# Nanobody swaps against an NlpC/P60 domain-containing protein

The nanobody covers a mixed surface of its target, an NlpC/P60 domain-containing protein: a helix bearing acidic and polar side chains, strands rich in leucine and isoleucine, and the loops around them.

Target: MKLTIGERIANAACEWLGTPYQNNAMVKGKGVDCSYLLVAAVVDSGLMNIADFNIENYSNEWHLHRSEEKYLKYVKQVADEVPFDDLRIGDFLLYQYGRCISHGAIYIGNNLVIHAFVDLGVILSSIDDVLFYDAKGKSRLRAVYRFRKGGK

Starting nanobody: QVQLQESGGGLVQPGGSLRLSCAASGFTEVVLSMSWVRQAPGEGREWVSDIRWIGSATFYADSVKGRFTIARDNVKNTLYLLMDSLKSDDTAVYYCAREEVPLRGERERIKHWGQGTQVTVSS

Backbone model:
Amino acid sequence: MKLTIGERIANAACEWLGTPYQNNAMVKGKGVDCSYLLVAAVVDSGLMNIADFNIENYSNEWHLHRSEEKYLKYVKQVADEVPFDDLRIGDFLLYQYGRCISHGAIYIGNNLVIHAFVDLGVILSSIDDVLFYDAKGKSRLRAVYRFRKGGK
Amino acid sequence: QVQLQESGGGLVQPGGSLRLSCAASGFTEVVLSMSWVRQAPGEGREWVSDIRWIGSATFYADSVKGRFTIARDNVKNTLYLLMDSLKSDDTAVYYCAREEVPLRGERERIKHWGQGTQVTVSS
């Protein structure tokens, strides 16, 4: 049995399905936000330890991590940007809500993503879901990132 | 109406082989995994094997590793368990289970069970 690195990330993320949304949380079954779901998936898949992330004390200086750039900050620690047309299982999709990137999801194949969305918790959605488009029908997707093999 | 129907059980001598099947019908939600779980007389249910839908990753209990093989056929919506080198300790009712999640709006996984098929290993 051989899984790709991306499949390991996707499988780990799926263990979080049903976890309620909570800002600044990373407790399976109790609460998680979209940024920490990414962290949780990478850690739970055995690819990194929690200590390898710069998640020092989000309850203290977290205002820098609560703003528009939070998701991008964490994904850049562990992944490199890839083209939109080369989507693979385990890729991190980054979306803009408002002025900057503020939401992310993990591609799990078959046109589906897993993500922690406010008021819905950790759910599966089609990448074509209206959630990912603005009122004018324009896509909110801004970047795709792929876990960096050997990344530290 | 969703349904899981197991078949392929029976009486077999120690060292023998069986192939269990689990046909799925009526399901419309996103499948996460399917599994085999067994229950020996007077015992609780024991997890046997899982197959994940992402990348078709397979997992086995230590007691069956190397002897049992889980497989799926997505075209036929059928899960299999190939059992080799059967022992008396493998005697049990074998259940198929299917775990699904609906697209957004629900946080809870849904698990469905079949009716079970009897496997008896005796000389």
């Amino acid at each position: 049995m051989k899984l790709t690195i991306g499949e390991r990330i996707a499988n780990a993320a799926c263990e979080w399905l049903g976890t309620p949304y909570q800002n600044n949380a990373m407790v399976k079954g109790k609460g998680v936000d979209c940024s920490y779901l990414l962290v949780a998936a990478v850690v739970d898949s055995g690819l990194m330890n929690i200590a390898d992330f710069n998640i020092e004390n989000y309850s203290n200086e977290w205002h820098l991590h609560r703003s528009e750039e939070k998701y991008l900050k964490y994904v850049k620690q562990v992944a490199d940007e890839v083209p939109f047309d080369d989507l693979r299982i385990g890729d991190f999709l980054l979306y803009q809500y408002g002025r900057c990137i503020s939401h992310g999801a993990i591609y799990i194949g078959n046109n589906l993503v897993i993500h922690a969305f406010v008021d819905l918790g950790v759910i599966l959605s089609s990448i074509d879901d209206v959630l990912f488009y603005d009122a004018k029908g324009k896509s909110r997707l801004r970047a795709v990132y792929r876990f960096r093999k050997g990344g530290k | 109406q969703v349904q899981l129907q197991e078949s392929g059980g029976g009486l077999v001598q120690p060292g023998g082989s069986l192939r269990l099947s689990c046909a799925a019908s009526g399901f419309t939600e996103v499948v996460l995994s399917m599994s085999w779980v067994r229950q020996a007389p007077g015992e609780g249910r024991e997890w046997v094997s899982d197959i994940r839908w992402i990348g078709s990753a397979t997992f086995y209990a230590d007691s069956v590793k190397g002897r049992f093989t889980i497989a799926r056929d997505n075209v036929k919506n059928t899960l299999y368990l190939l059992m080799d080198s059967l022992k008396s300790d493998d005697t049990a009712v074998y259940y198929c289970a299917r775990e699904e999640v609906p697209l957004r709006g629900e946080r809870e996984r849904i698990k469905h069970w079949g009716q079970g098929t009897q496997v008896t290993v005796s000389s």

Numbering is sequential along each chain, with no antibody scheme. Every structure and outcome here reflects a model's prediction, and none is measured at the bench.

At the start, CDR1 sets V30 against target L112 and L124, and L32 against target L17. CDR2 covers the helix, where R52 pairs with target E15. CDR3 runs along the strands and loops, with V101 spanning target L17 and L124. Each mutant is built on and compared with the incumbent, the best design so far.

## L103N/R104E

With L103N/R104E, predicted affinity is lower. In CDR3, L103 rests on target L124 and S125, and R104 forms a salt bridge with target D129. The model cannot place the mutant reliably. Asparagine may suit the nonpolar contact poorly, and glutamate could repel the aspartate, but their effects are not separated.

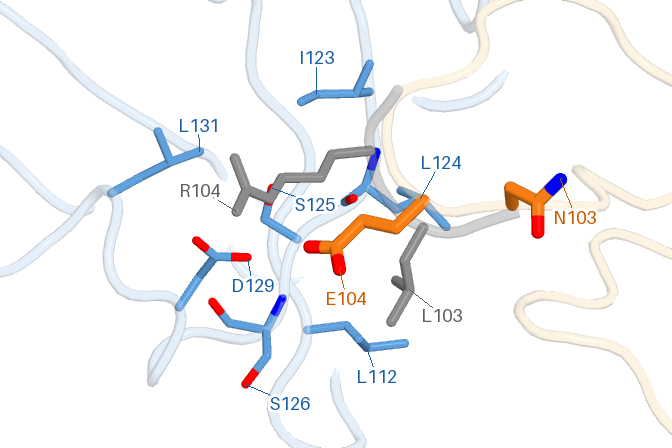
L103N/R104E on the incumbent's pose near target L124, S125 and D129, with old side chains gray, new ones orange and target residues blue. In every panel, a dashed line is a polar contact in that particular model; the discussion ignores those that don't recur across predictions.

## R52Q/A57V

R52Q/A57V is a poorer predicted binder. In CDR2, R52 pairs with target E15 and A57 lies against target L3. No dependable pose emerges, so lost charge and added bulk both remain possible causes.

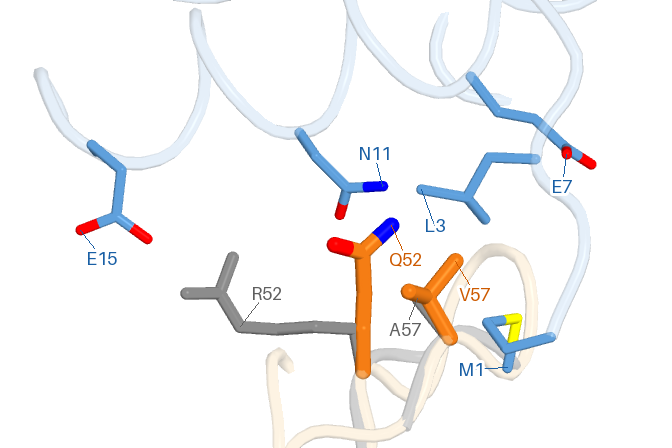
R52Q/A57V overlaid on the incumbent's pose beside target L3 and E15.

## A57M/R109Y

A57M/R109Y is predicted to destabilize the complex. Methionine lengthens the side chain facing target L3, while tyrosine replaces a CDR3 arginine that hydrogen-bonds to the backbone of target C14 and E15. The new contacts are uncertain, and either swap could be responsible.

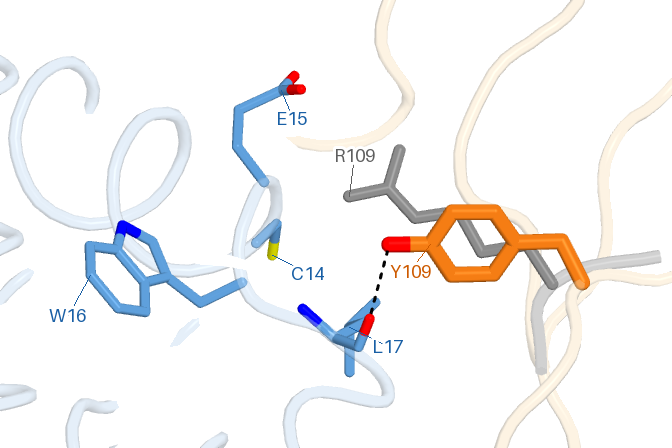
R109Y beside target C14, E15, W16 and L17.

## V30D/R107G

By the model, V30D/R107G is less likely to bind. Binder V30 touches target L112 and L124, and R107 in CDR3 leans on target G18 and L120. The mutant's placement is unresolved. Burying a carboxylate between leucines is plausibly costly, though this comparison alone cannot single it out.

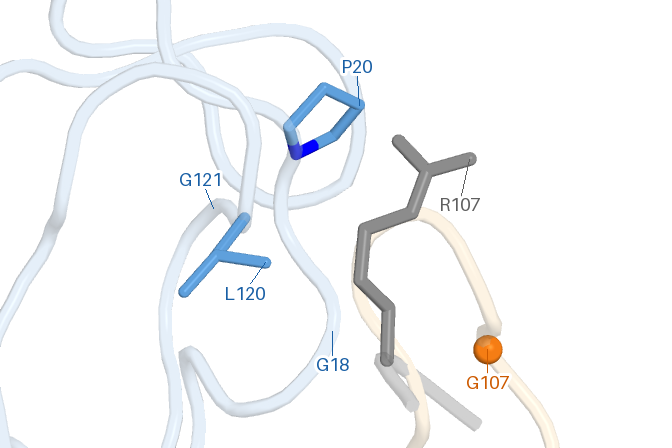
R107G on the incumbent's pose near target G18 and L120.

## A57R/L103V

The A57R/L103V pair is computed to be unfavorable. It puts a long, charged side chain by target L3 and shortens the one reaching target L124 and S125. Without a trustworthy pose, crowding at one site and looser packing at the other are only inferences.

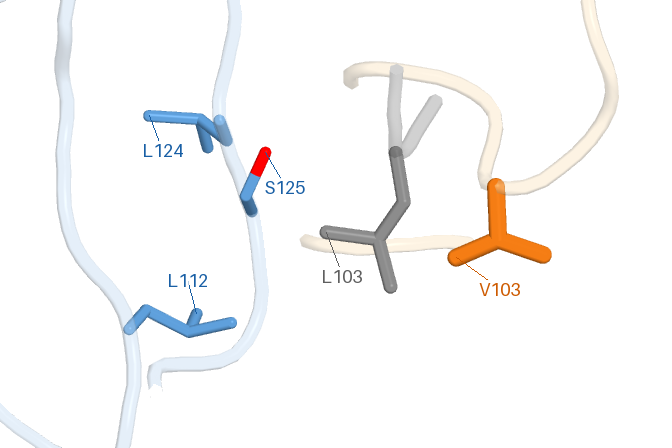
L103V on the incumbent's pose with target L112, L124 and S125.

## A57L

A57L alone lowers predicted affinity. Binder A57 sits against target L3, whereas the leucine mutant has no well-defined position on the target. Leucine matches that neighbor chemically, so the likelier problem is size.

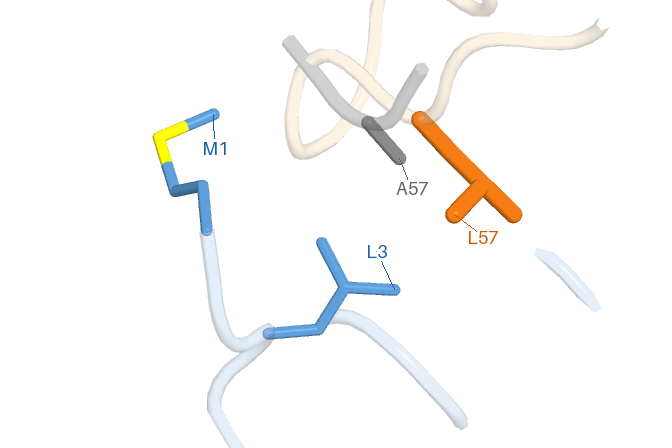
A57L next to target M1 and L3.

## R104G

R104G is a far better predicted binder and becomes the incumbent. The salt bridge to target D129 gives way to a hydrogen bond between the backbones of binder G104 and target L124. Glycine may let CDR3 settle closer to the strand. In this design binder L103 also reaches target L112, while binder R107 has no consistent partner.

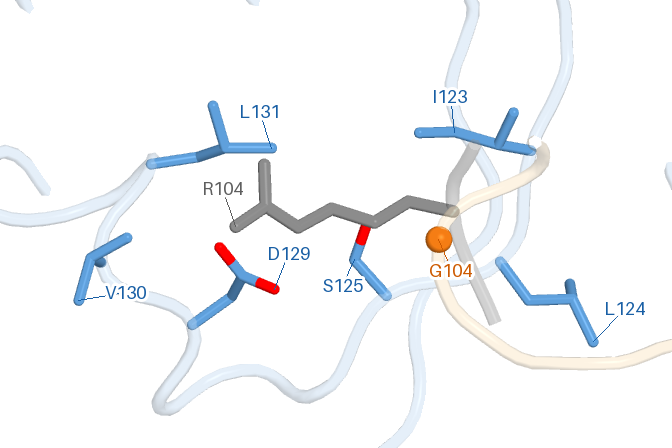
R104G near target L124, S125 and D129.

## G55F

G55F is computed to be strongly unfavorable. G55 in CDR2 only grazes target M1, L3 and E7, and the mutant yields no reliable complex. There may be no room for a ring, or the loop may need glycine's backbone freedom.

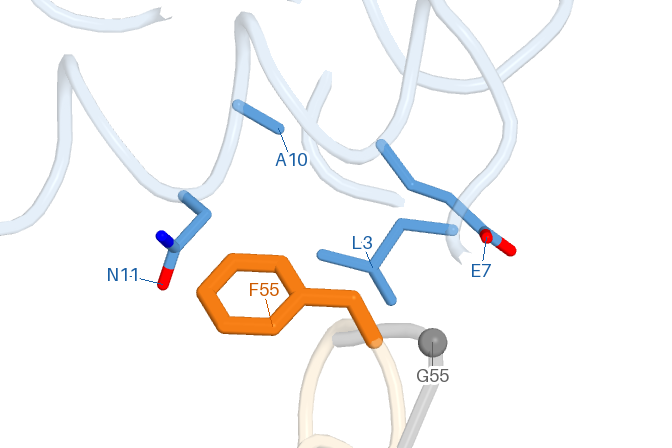
G55F beside target L3, E7, A10 and N11.

## G55L/R109Y

Predicted affinity is much lower for G55L/R109Y. Leucine adds bulk near target L3 and E7, and tyrosine replaces an arginine that lies along target E15 and hydrogen-bonds to its backbone. The mutant's geometry is uncertain. The result fits a preference for glycine at binder position 55 without isolating it.

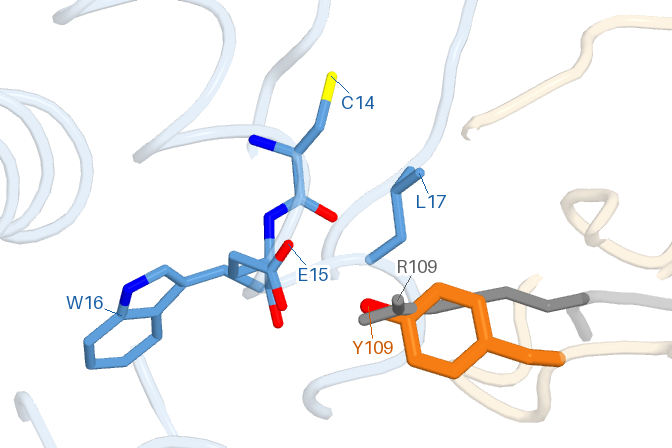
R109Y overlaid on the incumbent's pose near target C14 and E15.

## R52L

R52L is predicted to destabilize the complex greatly. Binder R52 forms a salt bridge with target E15, which leucine cannot do, and the model settles on no clear pose. This single swap suggests that the acidic helix needs a positive partner here.

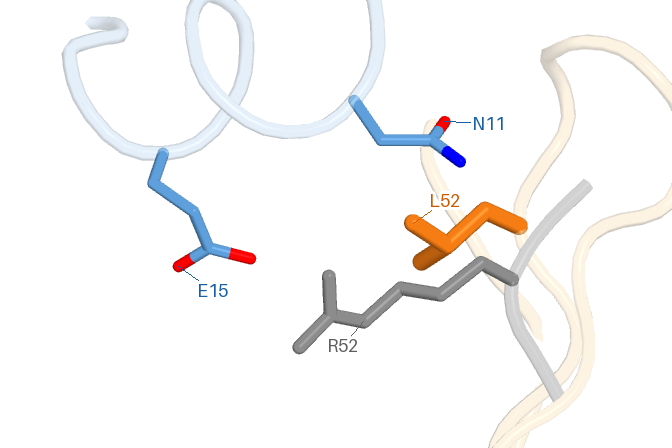
R52L facing target N11 and E15.

## R52K/L103F

R52K/L103F is far less likely to bind, by the model. The old side chains meet target E15 and the target's L112/L124/S125 patch, respectively, but the new contacts cannot be assigned. Since lysine keeps the charge, the bulky ring is a reasonable but unproven suspect.

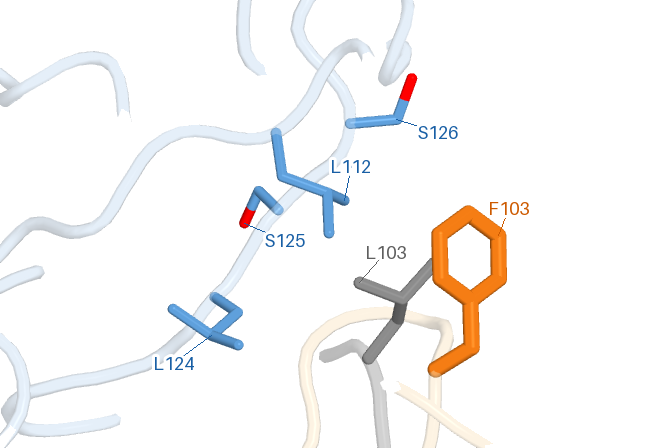
L103F beside target L112, L124 and S125.

## S56G/L103V

S56G/L103V makes a much poorer predicted binder. S56 in CDR2 just brushes target M1, while binder L103 covers target L112, L124 and S125. No convincing pose results. Valine may fall short of the strands, or another glycine may loosen CDR2.

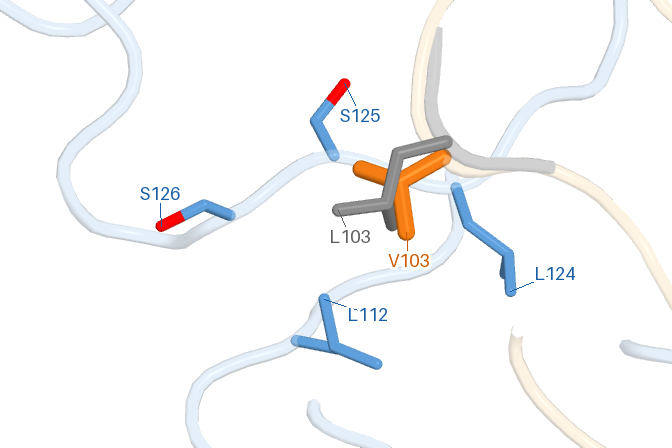
L103V with target L112, L124, S125 and S126.

## I54V

With I54V, predicted affinity is far lower. I54 in CDR2 nestles among target E7, A10, N11, I89 and I108, with a backbone hydrogen bond to N11. Valine is only one carbon smaller, yet the mutant cannot be placed with confidence. This hollow between helix and neighboring isoleucines probably needs filling closely.

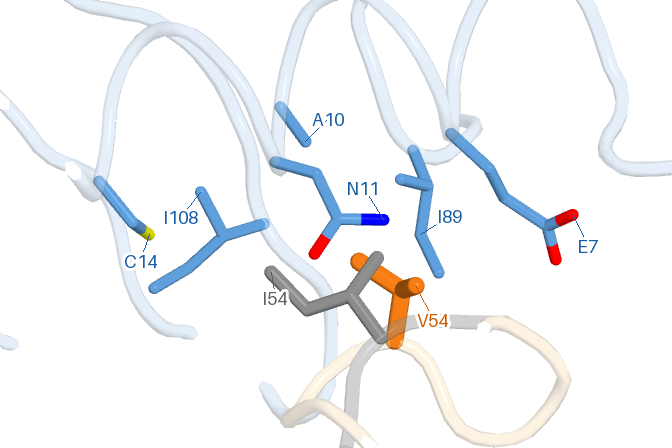
I54V among target E7, A10, N11, I89 and I108.

## R52N/A57F

R52N/A57F is computed to be highly unfavorable. It removes the charge paired with target E15 and puts a ring beside target L3. Its pose is unsettled, but both changes resemble single swaps that also fare poorly, R52L and A57L.

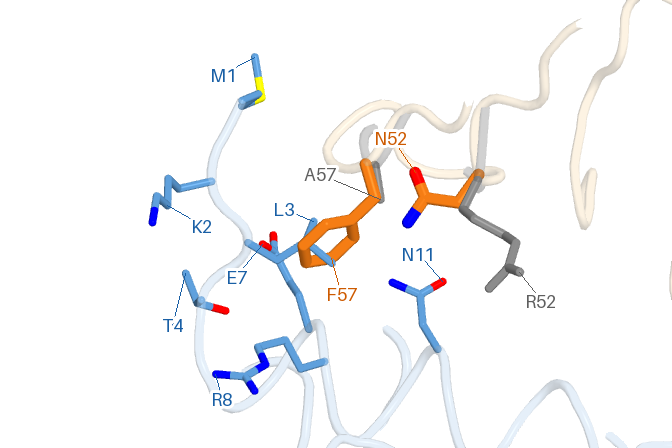
R52N/A57F on the incumbent's pose near target L3, E7 and N11.

## L103I

L103I leaves predicted affinity about the same, and the incumbent keeps leucine. Isoleucine retains contact with target L112 and S125 but loses target L124. The patch seems to tolerate different branching in an aliphatic side chain of equal size.

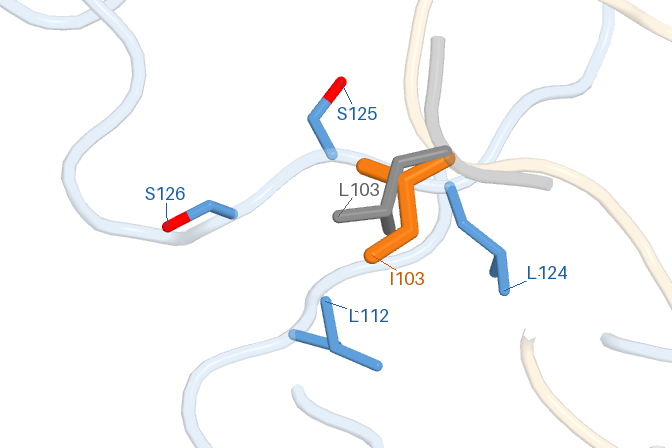
L103I beside target L112, L124 and S125.

## G104R/R107G

G104R/R107G is predicted to stabilize the complex, and both swaps carry forward. Binder R104 trades the backbone bond with target L124 for its original salt bridge with target D129. Binder G107, replacing an unengaged arginine, skims target L17, G18, V122 and I123, and binder V101 regains contact with target L17.

This incumbent differs from the start only by R107G, which isolates that swap as favorable there. CDR3 may benefit from a glycine at either position. It also differs from V30D/R107G only at binder position 30, implicating the aspartate in that mutant's result.

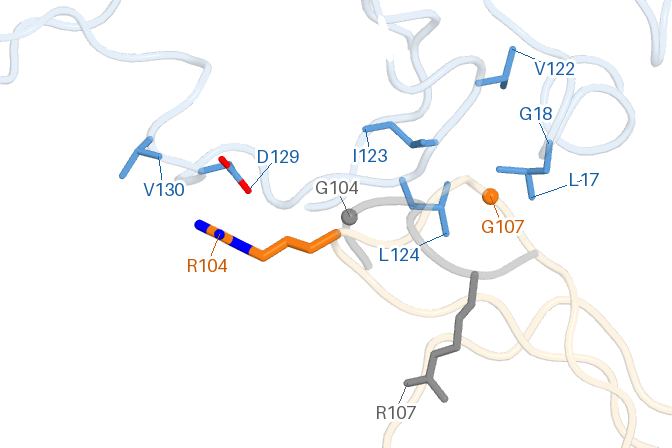
G104R/R107G with target L17, G18, V122, I123 and D129.

## R52K/E106R

Predicted affinity is higher with R52K/E106R, which becomes the incumbent. Binder K52 preserves the salt bridge to target E15. In CDR3, E106 has only glancing contact with target G18, L120, V122 and I123, whereas R106 hydrogen-bonds to the backbone of target D119.

Binder G107 also gains a backbone-to-backbone hydrogen bond with target G18, and binder R109 gains a salt bridge with target E15. These changes suggest a better-seated CDR3, although neither swap can take the credit alone.

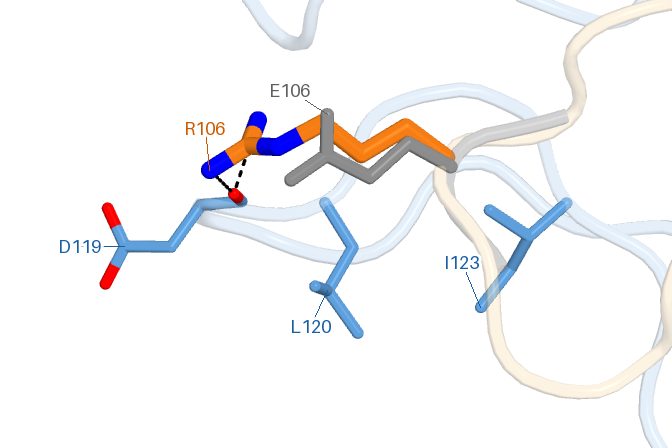
E106R near target D119, L120 and I123.

## K52V/G55K

K52V/G55K is a far poorer predicted binder, so the incumbent stands. Valine cannot pair with target E15, and lysine adds a long side chain where glycine lightly meets target L3 and E7. The model offers no reliable arrangement. Lost charge pairing and a crowded loop would each fit the other mutants at these positions.

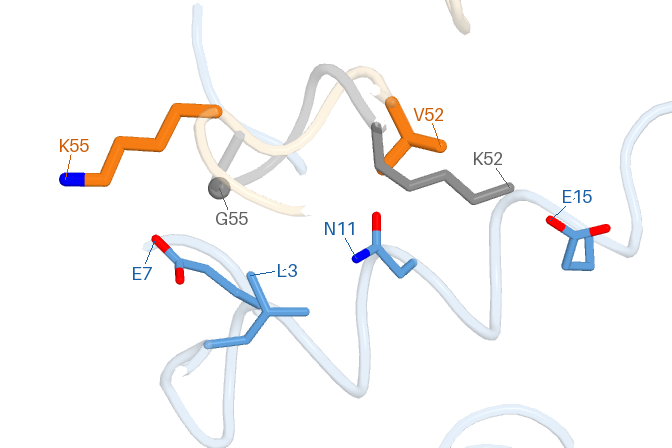
K52V/G55K beside target L3, E7, N11 and E15.

## What this target wants from a binder

The best design is the starting nanobody with R52K/E106R/R107G. It is a far better predicted binder than the start, and its interface is modelled with confidence.

Final nanobody: QVQLQESGGGLVQPGGSLRLSCAASGFTEVVLSMSWVRQAPGEGREWVSDIKWIGSATFYADSVKGRFTIARDNVKNTLYLLMDSLKSDDTAVYYCAREEVPLRGRGERIKHWGQGTQVTVSS

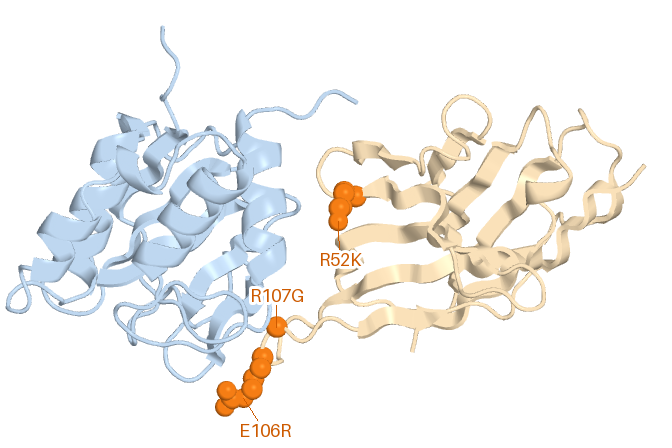
The whole final complex, with the target pale blue, the binder pale orange and side chains that differ from the start as orange spheres.

Along the helix, the predictions favor lysine or arginine at binder position 52 and arginine at 109, both facing target E15. They also favor isoleucine at binder position 54, filling the hollow by target A10, I89 and I108, with binder G55 and A57 kept small beside target L3.

Over target L17, L112 and L124, they favor aliphatic binder side chains: V30, L32, V101, and leucine or isoleucine at 103. Of these, L32 and V101 are supported by contacts alone, as neither is varied. At the target's loops, the best design uses binder G107 and R106 to hydrogen-bond to the backbone of target G18 and D119, respectively. The salt bridge from binder R104 to target D129 appears dispensable.

On the binder, the predictions argue against a neutral residue at 52, a smaller one at 54, bulk at 55 or 57, and an acid at 30. Asparagine, valine or phenylalanine at 103 and tyrosine at 109 also look unpromising, though that evidence comes only from paired swaps.